A binder for this site on the Holliday junction resolvase RecU faced a mixed chemical problem: a largely helical surface where aromatic rings and small residues lay beside charged side chains. It had to cover the greasy parts without burying a charge unpaired.

Target sequence: MARRGYRFEHEIDRVIAYLGSCGIHGHKNHARRTVDGVFLEGEPFDYEVFSNGKLHCFDAKESKTARWSLKNAKPAQVNALIQCANHGAEAYFLVHFEGSGVRRFDAEQVKAAMAAGKTFLTADEGRPWDWEELTGSRGSRKNTA

Starting antibody Fv: VH: QVQLQQSDAELVKPGASVKISCKASGYTFTSFEMHWVKQKPEQGLEWIGYINPRSGSTKYNEKFKGKATLTADKSSSTAYMQLNSLTSEDSAVYFCKMNAPGYWGQGTTLTVSS VL: DIVMTQSQKFMSTSLGNRVSVTCKASQNILFLIAWFQQKPGQSPKTLIYSRTKRQSGVPDRFTGSGSGTDFTLTINNVQSEDLAEYFCQQEFDPPYTFGGGTKLEIK

A model of the two together, with the target as the first chain:
């Protein structure tokens, strides 16, 4: 059967599609290839959403337990997200915890944990995530023309 | 004010084709998907598909592949649904709609009769 | 395909009462549900989209709630003009399926 990360990625893909149907721009970054067809691993982060005047830059991770291994937060990803945050974006990791749902970990939080020598973050150390945060105030009062 | 104005009711014979229009106003037509919905008495609502007017990209309910063809004309802000090889099963009211925020056309009644 | 189930086909209530129309999805659809009202001879009218967001012009006595697979449209202080059929639709994964509807009668 499909891997856990594969399923969470599908959920994100459906949210991005819905946002697009509502006129909210979302983008999934894709792997690049060299001219000879070799995949370039290590795109900094997978997703960008521009909603309610704010750029969101994030990467998606999964954990089968309440502990997210920081081995899965590549330094290049963390540094790229920090750079986005320095320019005013919302920059974070979304981690789907089996049994605990989706949690948000800001890029600065992850960098600090790595610098302190931690090897994991727990679900409780993340902010509960609500996908509606990406829709902003999209009601009738905010009609998009 | 967002408005979705659909073409008039159609009475057609089996085997014919029909093209239902949905003219959009009050918003940026190319920024939102246009969805189509079928409603038969006693059978509820069925999603037919959508078109992205910017790209022309479509998605269809498998049940309606080959039956319905969705197109859009950016210059007139009008979406179209063509229904082919009509049978009595195609007699229904057809709606265009936007998902969120939600707006519906007034409906186009199609009657397929011998 | 995701099945949307409205287990009550008919509901009856009195003016001023609170009524709850329920809809159950066969799988998690996140917050991607919409609610519609349809009166005889009319097109559907969107009441709620994105689970909780009220469409422009819809009275605040209509509220949406729920999570995951279980969703509720609540109508507070029911008025005579609320005599209608109510449908849910999931907007998570195509085909974007509808519930079978719930007809609300006002005594």
């Amino acid at each position: 059967m499909a891997r856990r990360g594969y399923r969470f990625e599908h959920e994100i893909d459906r949210v991005i599609a819905y946002l697009g149907s509502c006129g909210i721009h979302g983008h999934k970054n894709h792997a690049r290839r060299t001219v000879d067809g070799v995949f370039l691993e290590g795109e900094p982060f997978d997703y960008e959403v521009f909603s309610n005047g704010k750029l969101h830059c994030f990467d998606a991770k999964e954990s089968k337990t309440a502990r997210w291994s920081l081995k899965n937060a590549k330094p290049a990803q963390v540094n790229a997200l920090i750079q986005c945050a320095n320019h005013g974006a919302e920059a974070y990791f979304l981690v789907h915890f089996e049994g605990s749902g989706v949690r948000r970990f800001d890029a600065e939080q992850v960098k600090a944990a790595m610098a302190a020598g931690k090897t994991f973050l727990t679900a409780d150390e993340g902010r509960p995530w609500d996908w509606e945060e990406l829709t902003g105030s999209r009601g009738s009062r905010k009609n998009t023309a | 004010q967002v408005q979705l104005q659909q073409s008039d009711a159609e009475l057609v014979k089996p085997g014919a084709s029909v093209k239902i229009s949905c003219k959009a106003s009050g918003y940026t037509f190319t920024s939102f998907e246009m969805h189509w919905v079928k409603q038969k008495p006693e059978q509820g609502l069925e999603w037919i598909g959508y078109i992205n007017p910017r790209s022309g990209s479509t998605k269809y309910n498998e049940k309606f592949k080959g039956k319905a063809t969705l197109t859009a004309d950016k210059s007139s802000s009008t979406a179209y649904m063509q229904l082919n090889s009509l049978t009595s099963e195609d007699s229904a009211v057809y709606f265009c709609k936007m998902n969120a925020p939600g707006y519906w056309g007034q409906g186009t009644t199609l009657t397929v009769s011998s | 395909d995701i099945v949307m189930t409205q287990s009550q086909k008919f509901m009856s209530t009195s003016l001023g009462n609170r009524v709850s129309v329920t809809c159950k999805a066969s799988q998690n659809i996140l917050f991607l549900i919409a609610w519609f009202q349809q009166k005889p001879g009319q097109s559907p009218k969107t009441l709620i989209y994105s689970r909780t967001k009220r469409q422009s012009g819809v009275p605040d006595r209509f509220t949406g709630s729920g999570s995951g697979t279980d969703f509720t449209l609540t109508i507070n202080n029911v008025q005579s003009e609320d005599l209608a059929e109510y449908f849910c639709q999931q907007e998570f994964d195509p085909p974007y399926t509808f519930g079978g509807g719930t007809k609300l009668e006002i005594k």

Binder residues are marked HC (heavy chain) or LC (light chain) and numbered sequentially along each chain; unmarked residues are the target's. Every structure and outcome here was computed, with no binding measurements behind it. Each step modified the template, meaning the best design so far.

## Step 1

LC T52A + F92Q was predicted to be severely damaging. LC Thr52 had hydrogen-bonded to Glu132, while LC Phe92 had rested against Glu11 and Arg14, with a backbone hydrogen bond to the latter. The variant had no reliable docking arrangement, so the cause was unclear.

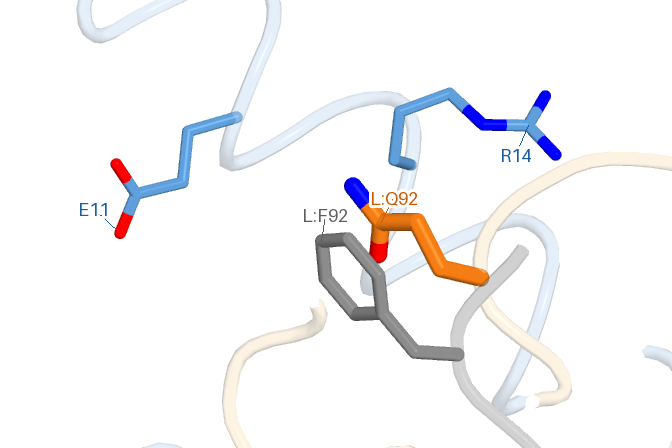
LC F92Q near Glu11 and Arg14, with the old side chain gray, the new one orange and target residues blue. Only one of the repeated predictions is pictured each time, with dashes for its possible hydrogen bonds; a bond that most other predictions lack is treated as absent in the text.

## Step 2

LC L32E + T52Y was expected to hurt badly, and no trustworthy complex emerged. LC Leu32 had lain against Tyr18, where a carboxylate would plausibly be costly to bury. The bulky ring replacing LC Thr52 could also have contributed.

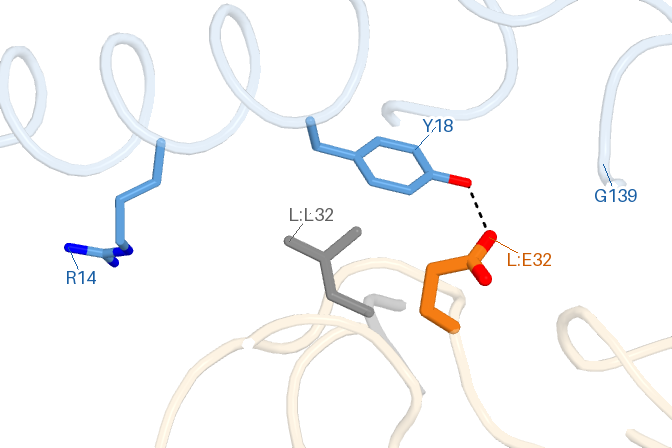
LC L32E with Arg14 and Tyr18.

## Step 3

HC S31K + LC F92Y was predicted to be advantageous and became the template. HC Ser31 had only grazed Gly20 and Gly23, whereas the longer lysine settled against Gly23. LC Tyr92 stayed on Arg14, a natural partner for an aromatic ring, though the Glu11 contact and backbone hydrogen bond went. Either swap could have supplied the gain.

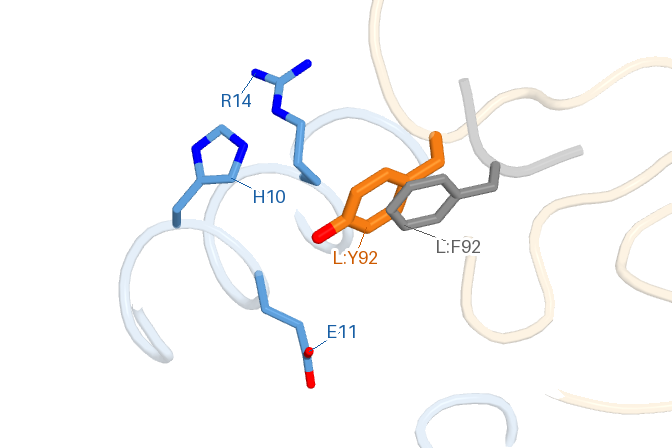
LC F92Y beside His10, Glu11 and Arg14.

## Step 4

For LC L32N + R51Y, the prediction was heavy damage, without a dependable binding mode. The swaps put a polar amide where LC Leu32 had met Tyr18 and removed the charge that paired LC Arg51 with Glu132. Both were plausible liabilities.

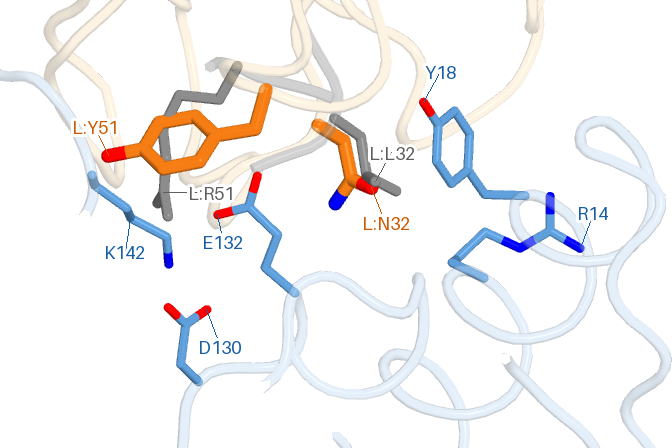
LC R51Y + L32N overlaid on the template's pose, with Arg14, Tyr18, Asp130 and Glu132.

## Step 5

LC E91M + Y92K was predicted to be tolerated, bringing no real change, and was not adopted. LC Met91 touched Tyr18 as the glutamate had. LC Lys92 lay along Arg14 and restored the backbone hydrogen bond, while in the shifted pose LC Tyr96 also bonded to Arg14. A ring at LC 92 was apparently not indispensable.

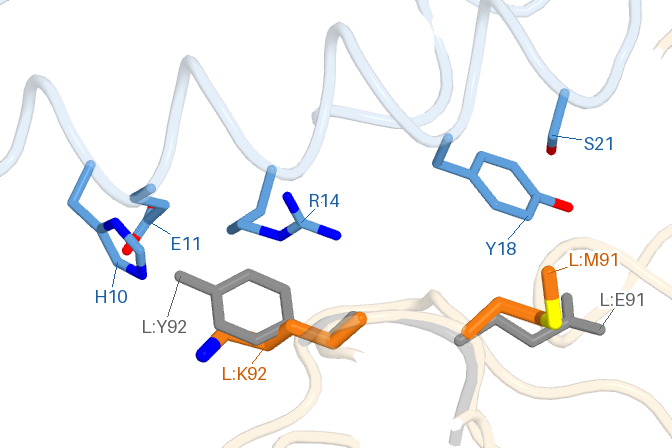
LC Y92K + E91M with Glu11, Arg14, Tyr18 and Ser21.

## Step 6

HC N99Q + LC L32I + LC T52A was expected to help and was carried forward. HC Gln99 hydrogen-bonded to Ser21, which the shorter asparagine had hardly reached, and LC Ile32 kept a hydrocarbon surface on Tyr18. LC Ala52 gave up an already faint Glu132 contact. The binder repositioned, bringing HC Ala100 onto Tyr18 and LC Lys53 into a hydrogen bond with Thr135.

No swap could be credited alone, but alanine at LC 52 was evidently acceptable here, casting suspicion back on LC F92Q in step 1.

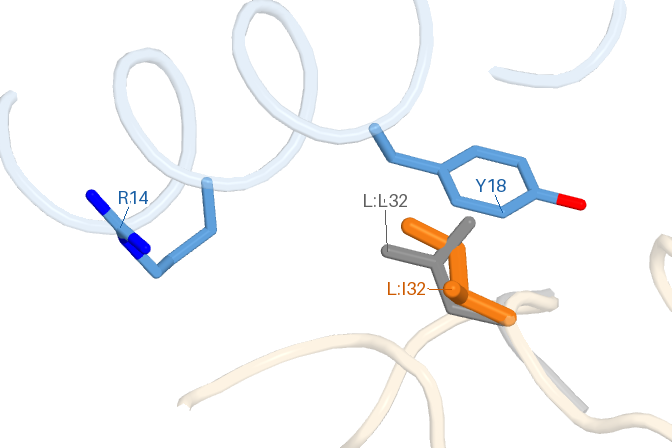
LC L32I next to Arg14 and Tyr18.

## Step 7

LC L30E + Y92L + D93E was expected to hurt greatly. LC Glu30 kept the leucine's contacts with Glu11 and Trp131, but placed negative charge beside Glu11. LC Leu92 and LC Glu93 both touched Arg14, yet the salt bridge from LC Asp93 was gone. Repulsion and lost pairing probably outweighed a new bridge between LC Arg51 and Asp130.

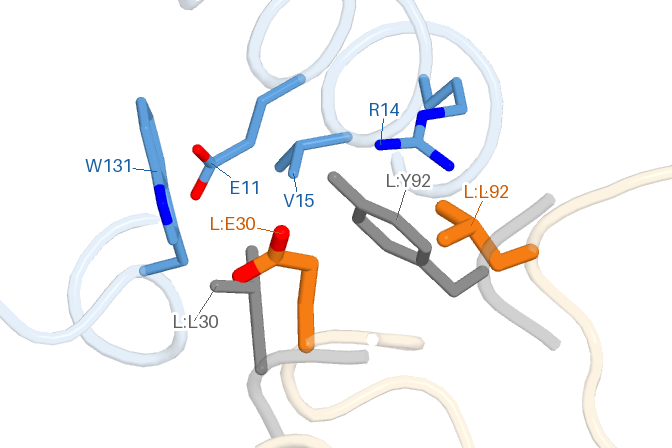
LC L30E + Y92L among Glu11, Arg14, Val15 and Trp131.

## Step 8

The pair HC E33Y + LC F31Y was predicted to be tolerated, leaving the template in place. HC Tyr33 extended the glutamate's Ser21 contact to Ala17 and Gly20, adding a backbone hydrogen bond with Gly20, and HC His35 bonded to Ser21. LC Tyr31 covered Tyr18, Trp131, Glu132 and Thr135, just like phenylalanine. The extra contacts brought no net gain.

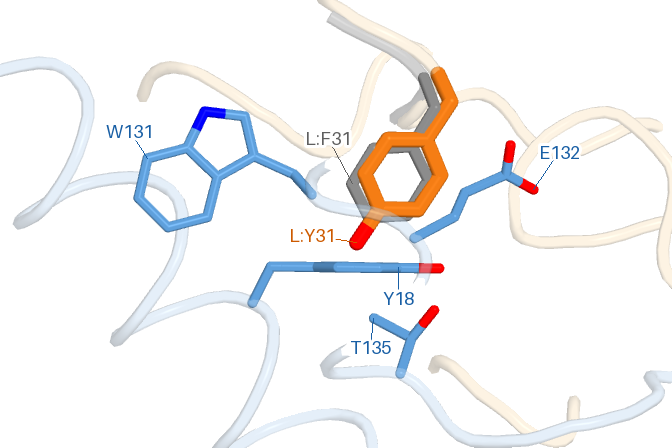
LC F31Y with Tyr18, Trp131, Glu132 and Thr135.

## Step 9

HC F32V + LC L30I was predicted to be damaging. HC Phe32 had rested on Cys22, but the smaller valine merely brushed Ser21, Cys22 and Gly23. LC Ile30 retained Glu11 and Trp131. Lost reach was the visible defect, though the isoleucine's different branching might have mattered too.

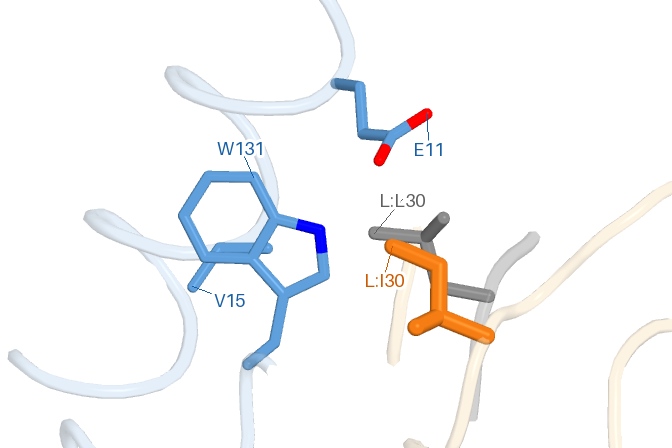
LC L30I near Glu11, Val15 and Trp131.

## Step 10

A large predicted setback came with HC E33K + LC K53R + LC Y92P. HC Lys33 lost the glutamate's hold on Ser21, and LC Pro92 scarcely met Arg14, which the tyrosine had covered. LC Arg53 still hydrogen-bonded to Thr135, through that residue's backbone. The pose moved, and new links from LC Asn28 to Arg14 and LC Arg51 to Asp130 apparently could not compensate.

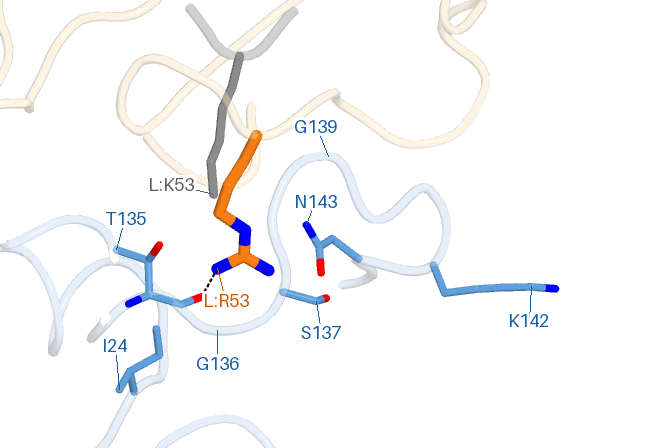
LC K53R with Thr135, Gly136 and Ser137.

## Step 11

HC F32L + LC Y92H was expected to hurt. HC Leu32 still reached Cys22, and LC His92 kept the Arg14 contact while adding a backbone hydrogen bond. LC Arg51 gained Asp130, but LC Asp93 no longer nestled against Arg14. Smaller side chains may have fitted less snugly, although the contacts gave no clear explanation.

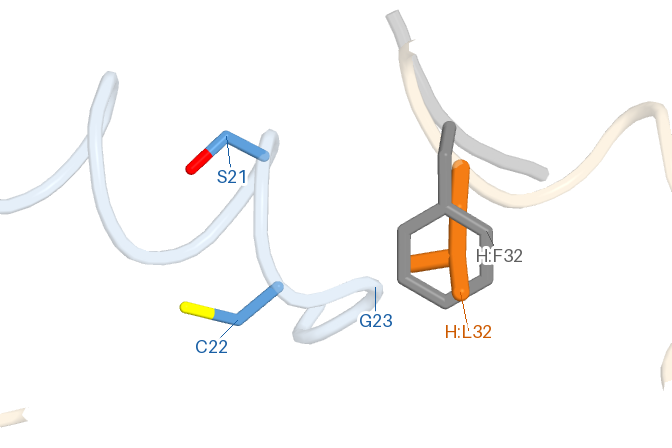
HC F32L beside Ser21, Cys22 and Gly23.

## Step 12

LC I32Y + K53H was predicted to be strongly damaging. LC Tyr32 added Val15 to the Tyr18 contact, but LC Phe31 lost Tyr18 and Thr135, and LC Ser50 lost its backbone hydrogen bond to Tyr18. This suggested that the larger ring crowded its neighbours. LC His53 also dropped the Thr135 bond, only skimming Ser137 and Arg138.

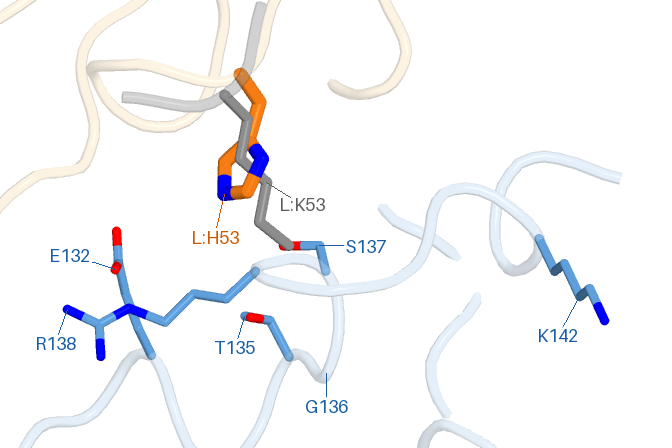
LC K53H with Thr135, Ser137 and Arg138.

## Step 13

With HC E33Y + LC F31I + LC Y92R, the swaps were expected to hurt. LC Ile31 kept Trp131 and Glu132 but missed Tyr18 and Thr135, and LC Arg92 made only glancing contact with Glu11 and Arg14. HC Tyr33 engaged Gly20 and Ser21, while Tyr18 gained HC Gln99 but lost HC Ala100 and the LC Ser50 backbone bond. Since HC E33Y had been tolerated in step 8, the LC swaps were likelier causes.

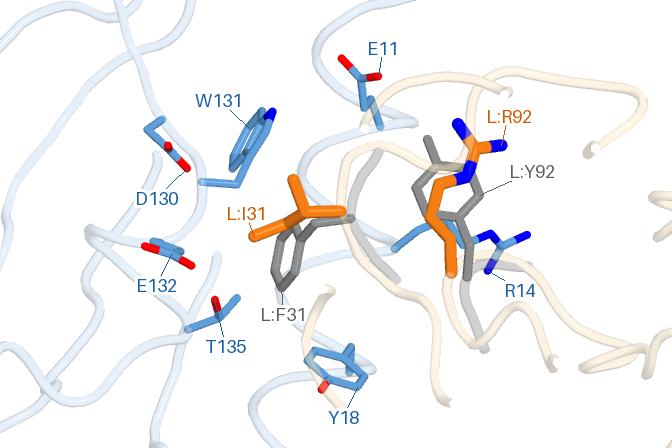
LC F31I + Y92R with Arg14, Tyr18, Trp131, Glu132 and Thr135.

## Step 14

The prediction for LC L30I + D93F was damaging. LC Ile30 again preserved the leucine's contacts. LC Phe93 lay against Arg14 but could not replace the aspartate's salt bridge, and hydrogen bonds gained by LC Tyr92 and LC Tyr96 seemingly fell short. LC L30I, shared with step 9, also remained suspect.

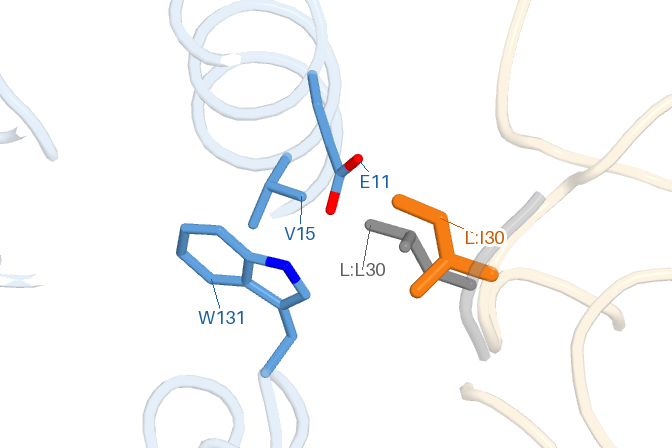
LC L30I alongside Glu11, Val15 and Trp131.

## Step 15

HC P101I + LC R51K was predicted to be advantageous, giving a new template. HC Pro101 had made no lasting contact, whereas isoleucine reached Cys22, a good match for nonpolar packing. LC Lys51 preserved the Glu132 salt bridge. HC Phe32 and HC Ala100 gained Ser21, and LC Asp93 bonded to His10, although LC Lys53 released Thr135. Fuller coverage around Cys22 was a plausible reason, but neither swap was tested alone.

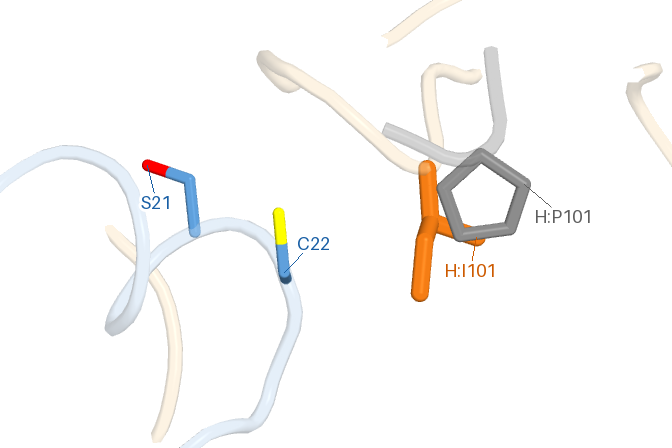
HC P101I next to Ser21 and Cys22.

## Step 16

LC I32V + Y92W was expected to hurt and was discarded. LC Val32 still touched Tyr18 with less bulk, and LC Trp92 spread from Arg14 onto Glu11 and Val15. Meanwhile, LC Leu30 lost Glu11 and LC Asp93 lost His10, so the large indole may have displaced useful contacts.

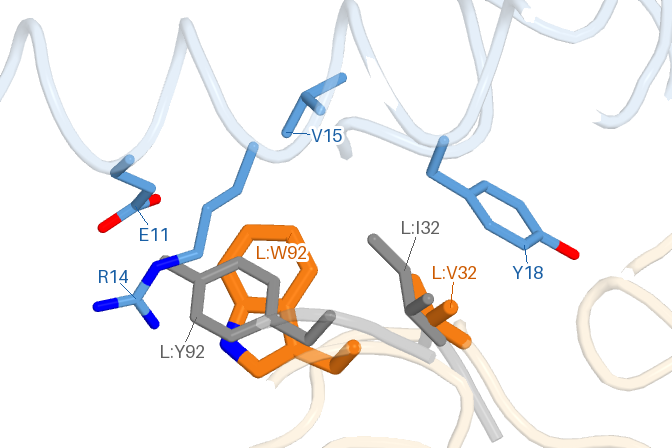
LC Y92W + I32V among Glu11, Arg14, Val15 and Tyr18.

## What the predictions favored

The best design came from step 15, with a confidently modelled interface and a large predicted improvement over the start. It carried HC S31K + N99Q + P101I and LC L32I + R51K + T52A + F92Y.

Final sequence: VH: QVQLQQSDAELVKPGASVKISCKASGYTFTKFEMHWVKQKPEQGLEWIGYINPRSGSTKYNEKFKGKATLTADKSSSTAYMQLNSLTSEDSAVYFCKMQAIGYWGQGTTLTVSS VL: DIVMTQSQKFMSTSLGNRVSVTCKASQNILFIIAWFQQKPGQSPKTLIYSKAKRQSGVPDRFTGSGSGTDFTLTINNVQSEDLAEYFCQQEYDPPYTFGGGTKLEIK

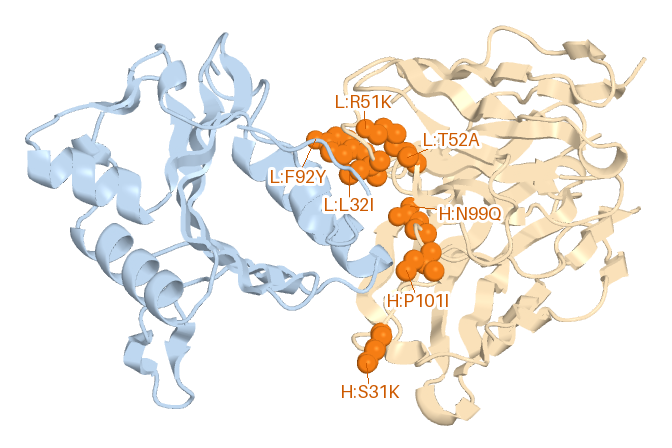
The final complex, with the target pale blue, the binder pale orange and side chains differing from the start as orange spheres.

Because swaps always came in groups, preferences at single positions remained inferences. Around Tyr18 and Trp131, the predictions favored leucine at LC 30, an aromatic ring at LC 31 and isoleucine or leucine at LC 32, with LC Ser50 hydrogen-bonding to Tyr18. At Ser21 to Gly23, they favored nonpolar coverage from HC Phe32, HC Ala100 and HC Ile101.

The charged residues were best served by complementary partners: lysine or arginine at LC 51 for Glu132, and aspartate at LC 93 for Arg14, supported by LC Tyr92 and LC Tyr96. Lysine at LC 92 was tolerated in one pairing.

The predictions argued against an acid beside Glu11, polar or oversized residues at LC 32, smaller side chains at HC 32, and giving up the salt bridge to Arg14 or Glu132. Added contacts did not reliably help, especially when neighbouring residues lost theirs.